# Designing a minibinder against a Brassicaceae exonuclease domain

A site that mixes charge with grease poses a chemical dilemma: a binder must cover the hydrophobic side chains without leaving the charged ones buried and unpaired. This site, on a 3'-5' exonuclease domain-containing protein from Brassicaceae, combines a helix bearing basic and aliphatic residues, a proline-rich loop and a strand carrying an aspartate.

Target sequence: MFLEVDLGIARIKTTIAKYQKQVDEAIQALMSSSMNRNRLIGLDTIQWQTPSGKSKIALLQLSDGSQCLIVRIVYFYRLPQSLFNFLSFPGFTFVGFGIKDAMASLREEHGLVCKNVLEAGHSGSRSSMLYLVKNELRTMPIPPIHYMPATWCPEDDLTDDLVKLAVSNAHTAFRIRDKLIFYP

Starting 68-residue binder: MERGDNEYLLNMSDEELERVLDLLMERLRRRFPGVSEERLEFSAAIEIVYLTEEEFREKLREARRRAQ

Here is the predicted structure of the unmutated complex.
């Protein structure tokens, strides 16, 4: 693990990967984690705006309760096969906010496909969300969520704030569904 | 930043919670265009559980003013 990110409620061992070996090792760690009894992986992406004005994925984050892989996509001519194999493995469910849109972009831009996905966001009634606020989220160990304007260059070193945001987004998706699997 | 005492939320009505949730979602939507509604809703919900009672009631008053 190259970095430990402190989310306050948890310290997350984080790999920021520019090379295939880093991706391969982090994926192996995610697949073998004892913290992942429900076989859930939090998934999120961070986009950047190209000079032409198109939005493209720059970071792909994969997290469980103790660790996170951030794939710096711009450093790969071809994404590692281990990433394709992991996302398509039917033994894991990948959880994210807006996961359908994220997967559509990952498929279009890179051919990545997840076998099993689950929306981290609430799809039930408003009244069931209010119940969740009072009875689950109020006491759940979830970090505060921050959104940063993403005016940045994906080849530059990632700032500490951007790393914390990236890890927090994926970890929160994992944490919500690790506790609340009943909301598809 | 640590989460303060939020036990007061147990005493809030669904109407009170919903008004504050909608206010926070609107603010987040304006600040971060392109973020999915699913993320906005959970982000607003997480913000609520970090509010003190005083902060919550101020936001509730604001939400009620905007509805008029």

All structures here were modeled, and their implications for binding are estimates that no experiment has checked. Each round mutated the incumbent, meaning the best design so far, and was compared with it. Residues belong to the binder unless assigned to the target.

## Round 1: R39K

R39K, in helix 3, underperformed the starting design in silico. Lysine kept the salt bridge to target D44 and added a hydrogen bond to the target's T45 backbone, but gave up arginine's packing on target F97. F32 and F42 also lost hydrophobic contacts, which may have outweighed the new bond. The mutation was set aside.

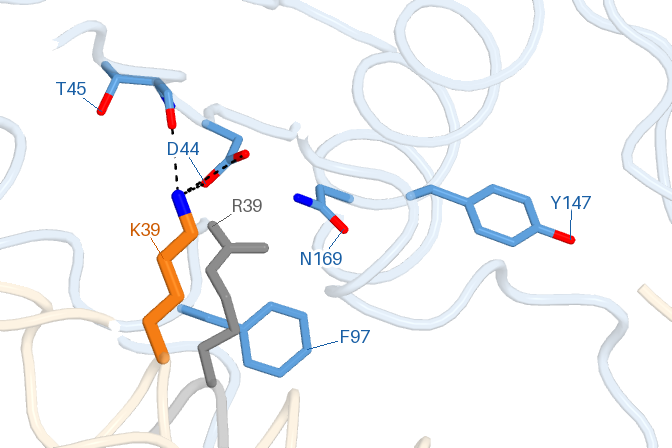
R39K near target D44, T45 and F97, with the old side chain gray, the new one orange and target residues blue. Throughout, dashed lines are the polar contacts of just the one model drawn; a bond that most other predictions lack is treated as absent in the text.

## Round 2: L10F

L10F, in helix 1, ranked about level with the incumbent, which stayed. Leucine had rested against target K134 and R138, whose long side chains offer greasy stems beneath their charges. The larger phenylalanine only grazed them.

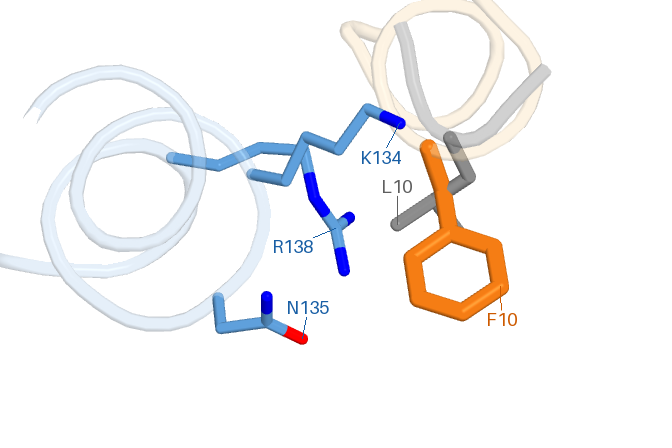
L10F beside target K134, N135 and R138.

## Round 3: M12V, E18S, R39K, S43Q

Together, M12V, E18S, R39K and S43Q outperformed the incumbent in silico and replaced it. In helix 2, S18 traded a salt bridge with target R126 for a hydrogen bond. V12 preserved a backbone hydrogen bond to target K134, Q43 still lay against target I145, and K39 behaved as in round 1.

Elsewhere, D14 gained a salt bridge to target K134, and L17 reached target L130 and V133. Closer seating of helix 2 could explain the gain, though no single mutation can be credited.

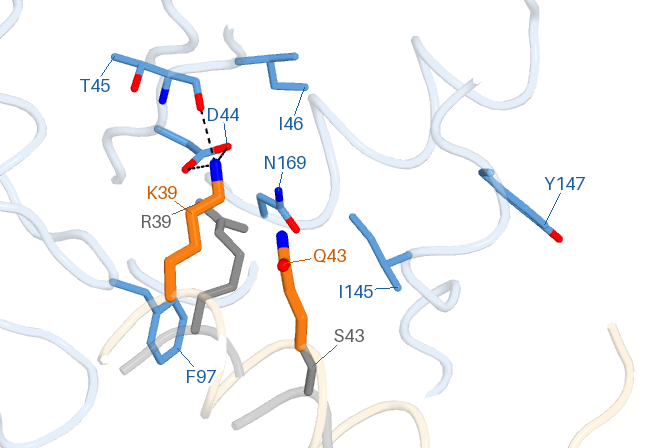
R39K and S43Q with target D44, T45, F97 and I145.

## Round 4: D14E, E41Y, E47L, Y50F

The combination D14E, E41Y, E47L and Y50F ranked far lower, with no reliable binding pose. D14 and E41 had paired with target K134 and R126, and Y50 had hydrogen-bonded to the target's I142 backbone. Tyrosine lacks glutamate's charge and phenylalanine lacks a hydroxyl, so lost polar anchors are a plausible cause.

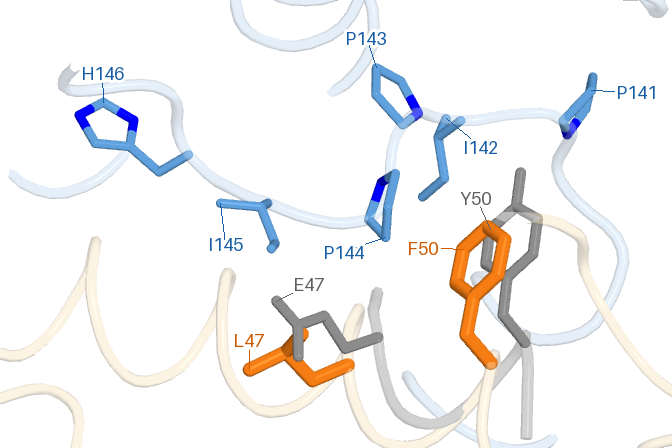
Y50F and E47L along target I142, P143, P144 and I145.

## Round 5: L17R, Q43I, E47I, V49L

L17R, Q43I, E47I and V49L were strongly disfavored by the calculation, which found no convincing complex. L17 had nestled among target L130, V133 and K134. An arginine there would bring charge to a greasy patch beside a lysine, although the mutations in helix 3 could also have contributed.

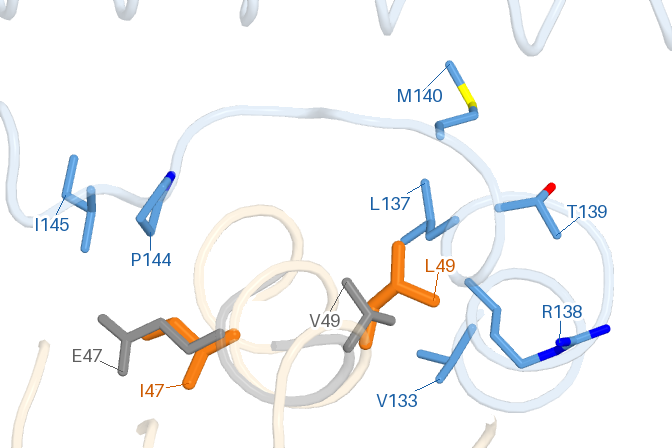
V49L and E47I near target L137, R138 and I145, with the variant laid onto the earlier design's pose.

## Round 6: V49L

V49L alone scored above the incumbent and was carried forward. Leucine touched the same target residues as valine, L137 and R138, while its helix 3 neighbors rearranged: F42 regained target I176, and I46 exchanged target L137 for P144. Leucine's longer reach and greater helix propensity may have improved the fit. Evidently it had not been enough by itself to sink round 5.

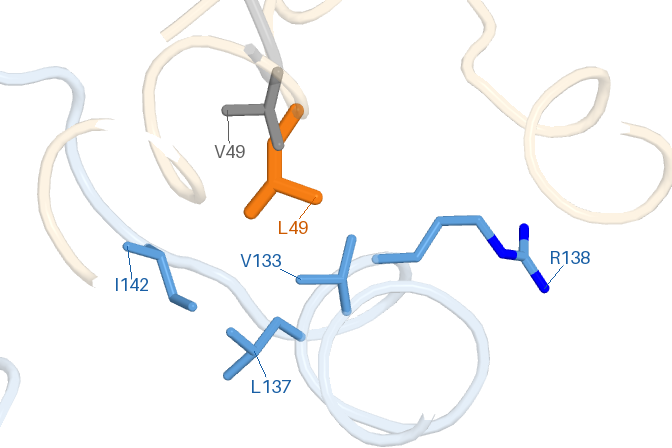
V49L among target V133, L137, R138 and I142.

## Round 7: M1L, N6E, S18W, K39L

With M1L, N6E, S18W and K39L, the design scored far below the incumbent and had no dependable pose. Leucine could not continue K39's salt bridge to target D44. Tryptophan put a bulky ring where serine had hydrogen-bonded to target R126, and glutamate lacked the donor N6 had offered the target's R138 backbone. Any of these might have mattered.

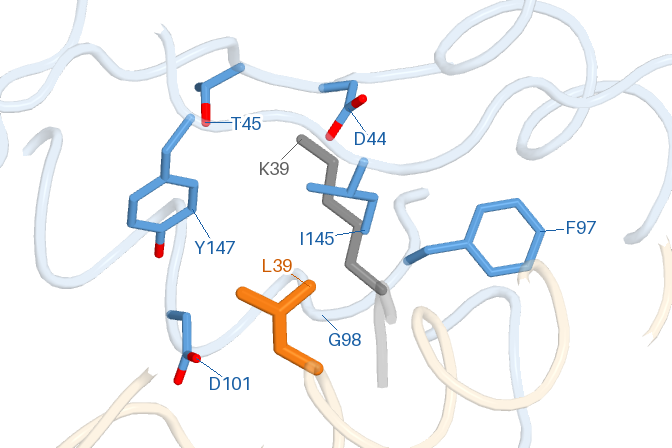
K39L with target D44, T45 and F97.

## Round 8: L28Y, F32S, K39L, E41R

L28Y, F32S, K39L and E41R also underperformed badly in silico, leaving the binder's placement uncertain. The set removed the charge facing target D44, took away the ring lying on target Y147 and M148, and turned a partner of target R126 into a like charge. Their separate costs could not be resolved.

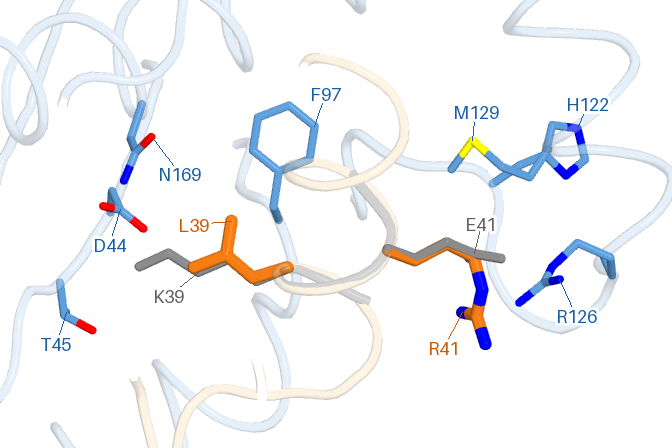
K39L and E41R near target D44, F97 and R126, with the variant superimposed on the earlier pose.

## Round 9: R3M, V35A, E47V, R57E

R3M, V35A, E47V and R57E were favored by the calculation, giving a new incumbent. In the N-terminal loop, M3 replaced arginine's hydrogen bonds to the target backbone with packing on target I142. V47 gave up a hydrogen bond to target Y147 and settled on target I145, which L28 and F32 now reached too. Positions 35 and 57 had no lasting target contact before or after.

Better hydrophobic coverage of the target loop is a reasonable reading, though the mutations were not tested separately.

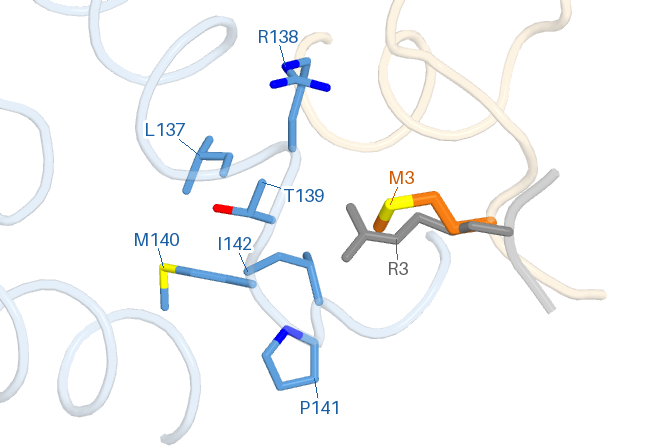
R3M beside target L137, R138, M140 and I142.

## Round 10: E7D, D22W, F32Y, L49A

The set E7D, D22W, F32Y and L49A ranked far lower. D7 gained a salt bridge to target R138, and Y32 a hydrogen bond to the target's H146 backbone, though it left target I145. Meanwhile, W22 abandoned the salt bridge to target R126, and little A49 only brushed target L137 and I142. The new polar contacts apparently could not cover those losses.

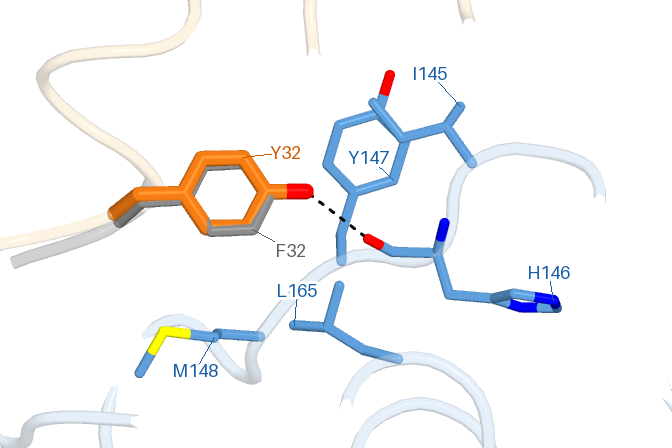
F32Y with target I145, H146, Y147 and L165.

## Round 11: L21G, D22P, L49M, Y50E

L21G, D22P, L49M and Y50E were expected to reduce affinity sharply. Glycine and proline both tend to destabilize helices, and here both positions lost their hold on target R126. M49 retained leucine's contacts, but E50 moved to target I145, leaving the target prolines P143 and P144, which are natural partners for an aromatic ring.

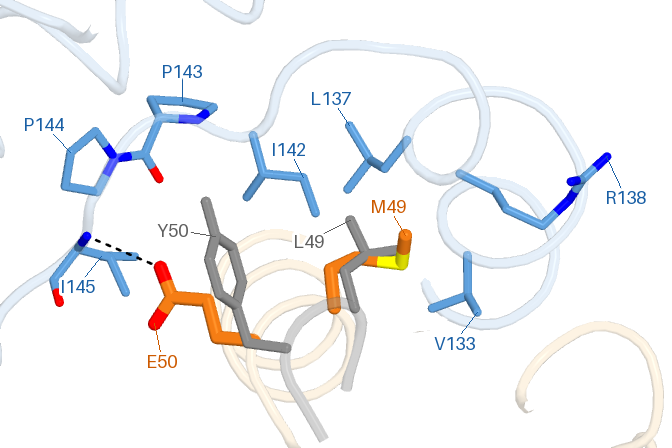
L49M and Y50E near target L137, I142, P143, P144 and I145.

## Round 12: S18D, L28P, G34M, E41N

S18D, L28P, G34M and E41N scored far below the incumbent. D18 gained a salt bridge to target R126 while N41 dropped to a hydrogen bond with it. P28, a potential break in helix 2, lost target I145 and Y147. In the following loop, M34 no longer made glycine's backbone hydrogen bonds to target Q47 and S55. Backbone distortion may have been responsible.

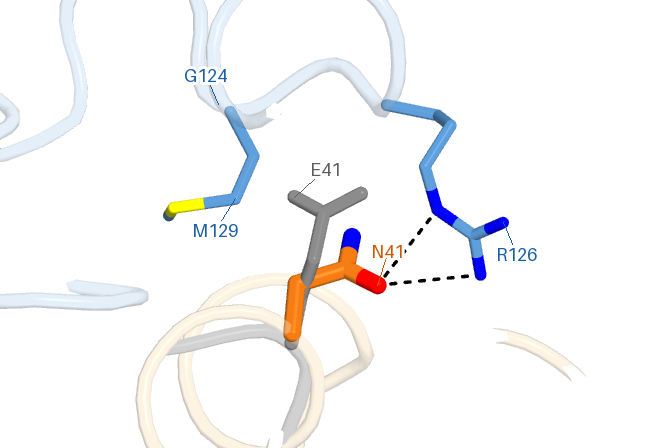
E41N with target G124, R126 and M129.

## Round 13: E7A, F32Y, E41R, Y50H

E7A, F32Y, E41R and Y50H were heavily disfavored by the calculation. R41 still touched target M129 but could not pair with target R126. Y32 again bonded to the target's H146 backbone, this time without phenylalanine's packing. H50 preserved much of tyrosine's role, and position 7 stayed peripheral, so suspicion fell mainly on positions 32 and 41.

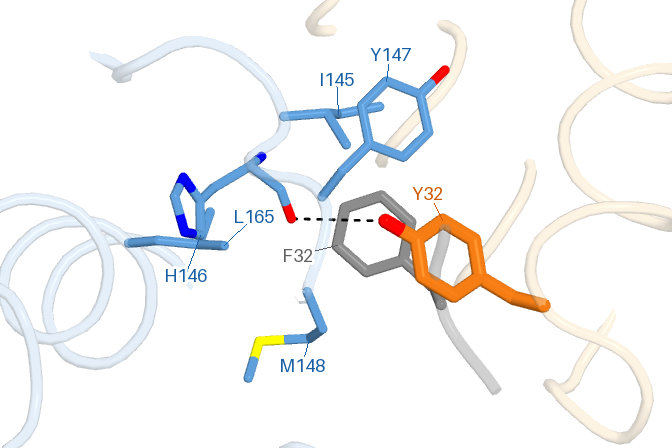
F32Y among target I145, H146, Y147 and L165.

## Round 14: D22A, F32M, P33S, E41Q

The variant carrying D22A, F32M, P33S and E41Q ranked lower. Neutralizing positions 22 and 41 removed their salt bridges to target R126, although Q41 still lay against it. M32 merely skimmed target M148, and S33 swapped proline's packing for a hydrogen bond to target S55. Both weaker charge pairing and thinner packing probably counted.

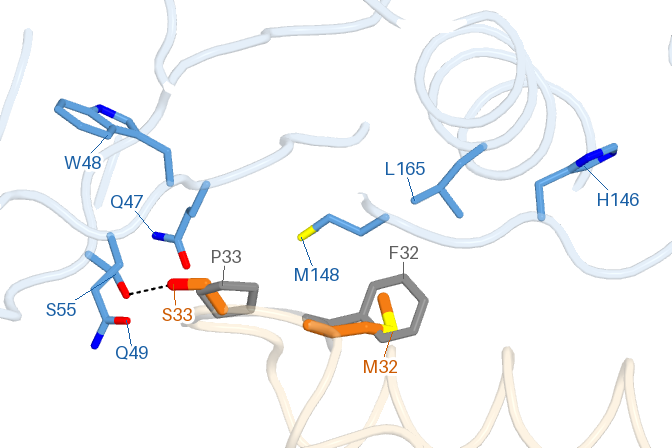
P33S and F32M near target Q49, S55, M148 and L165.

## Round 15: L17A, L21E, M25I, R31K

L17A, L21E, M25I and R31K, all in helix 2, underperformed by a wide margin in silico. The binder shifted, and none of the new residues held a target contact. Glutamate might seem a good match for target R126, but L21 had been packing against it. Losing both leucines likely unseated the helix.

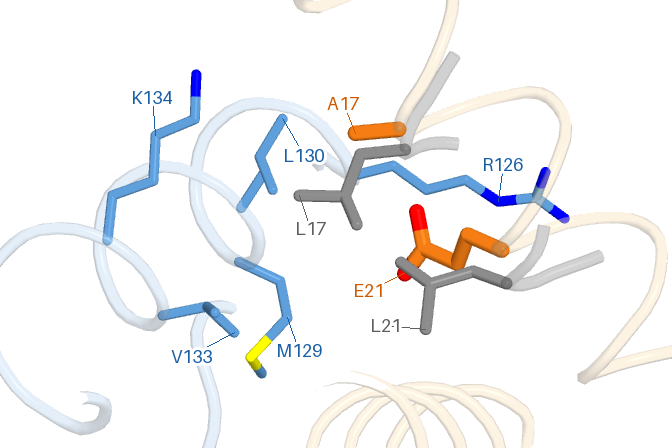
L17A and L21E along target R126, L130, V133 and K134.

## Round 16: E7H, L9I, D14P, E41M

E7H, L9I, D14P and E41M were expected to reduce affinity greatly. P14 lost the salt bridge to target K134, and M41 touched target R126 without balancing its charge. I9 slipped off target R138, while H7 remained marginal. The grip on the target's basic helix seems to have loosened along its length.

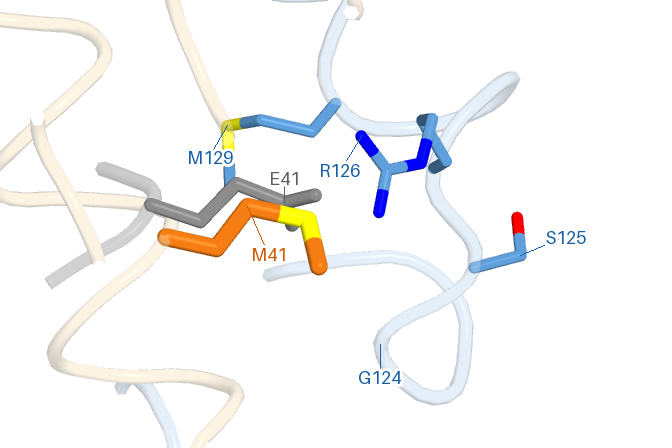
E41M beside target G124, R126 and M129.

## Round 17: L10W, D22W, F42I, I46F

L10W, D22W, F42I and I46F scored far lower, and no trustworthy pose emerged. F42 had packed on target F97 and T172, and I46 on target P144 and I145. Exchanging their shapes may have spoiled that fit despite keeping it hydrophobic. The tryptophans also added bulk and removed a charge partner for target R126.

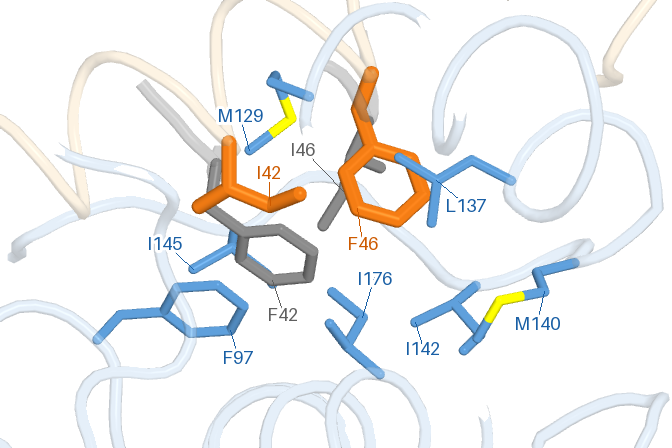
I46F and F42I among target F97, L137, I142 and I145.

## Round 18: L9Y, S13A, P33Q, G34K

L9Y, S13A, P33Q and G34K ranked far below the incumbent. Y9 kept target R138 and reached target V133, while A13 lost only a glancing contact. Q33 let go of target Q49 and M148, and K34 traded backbone hydrogen bonds for a salt bridge to target E108. The proline and glycine may have shaped this loop in a way their replacements could not.

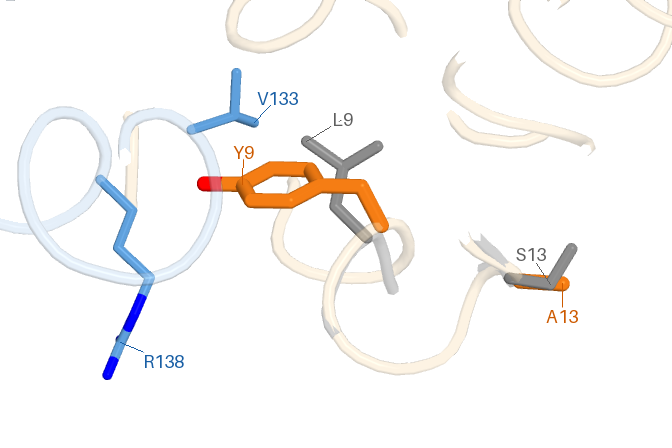
L9Y and S13A near target V133 and R138, with the old binder laid onto the new pose.

## What the predictions favor

The best design was the one from round 9, carrying R3M, M12V, E18S, V35A, R39K, S43Q, E47V, V49L and R57E. It ranked far above the start, with a confidently predicted interface.

Final sequence: MEMGDNEYLLNVSDEELSRVLDLLMERLRRRFPGASEEKLEFQAAIVILYLTEEEFEEKLREARRRAQ

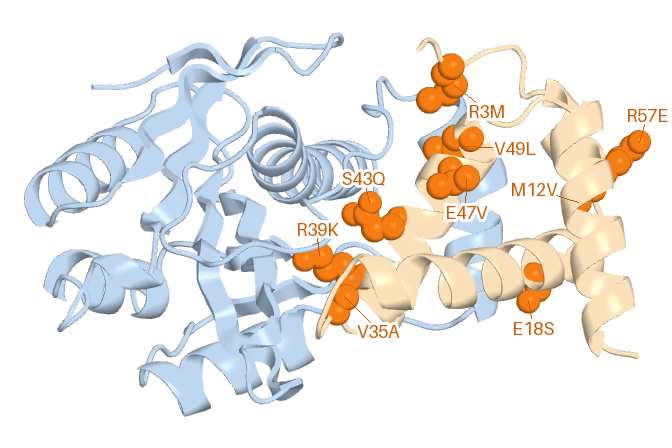
The final complex, with the target pale blue, the binder pale orange and side chains that differ from the start as orange spheres.

Only V49L improved the ranking in isolation, so most preferences are inferred from grouped mutations. Along the target's basic helix, the predictions favored leucines at binder positions 9, 17, 21 and 49, with acids at 14, 22 and 41 to pair with target K134 and R126. Target D44 was matched by a positive residue at 39, with no evidence that lysine improved on arginine.

On the target loop, they favored hydrophobic cover from M3, L28, F32, I46 and V47, plus Y50 for both its ring and its hydroxyl. F42 covered target F97, while P33 and G34 met the target's strands.

The modeled results argue against prolines in helix 2, shrinking or charging the interface leucines, removing the salt-bridging charges, and giving up hydrophobic packing for an extra polar contact.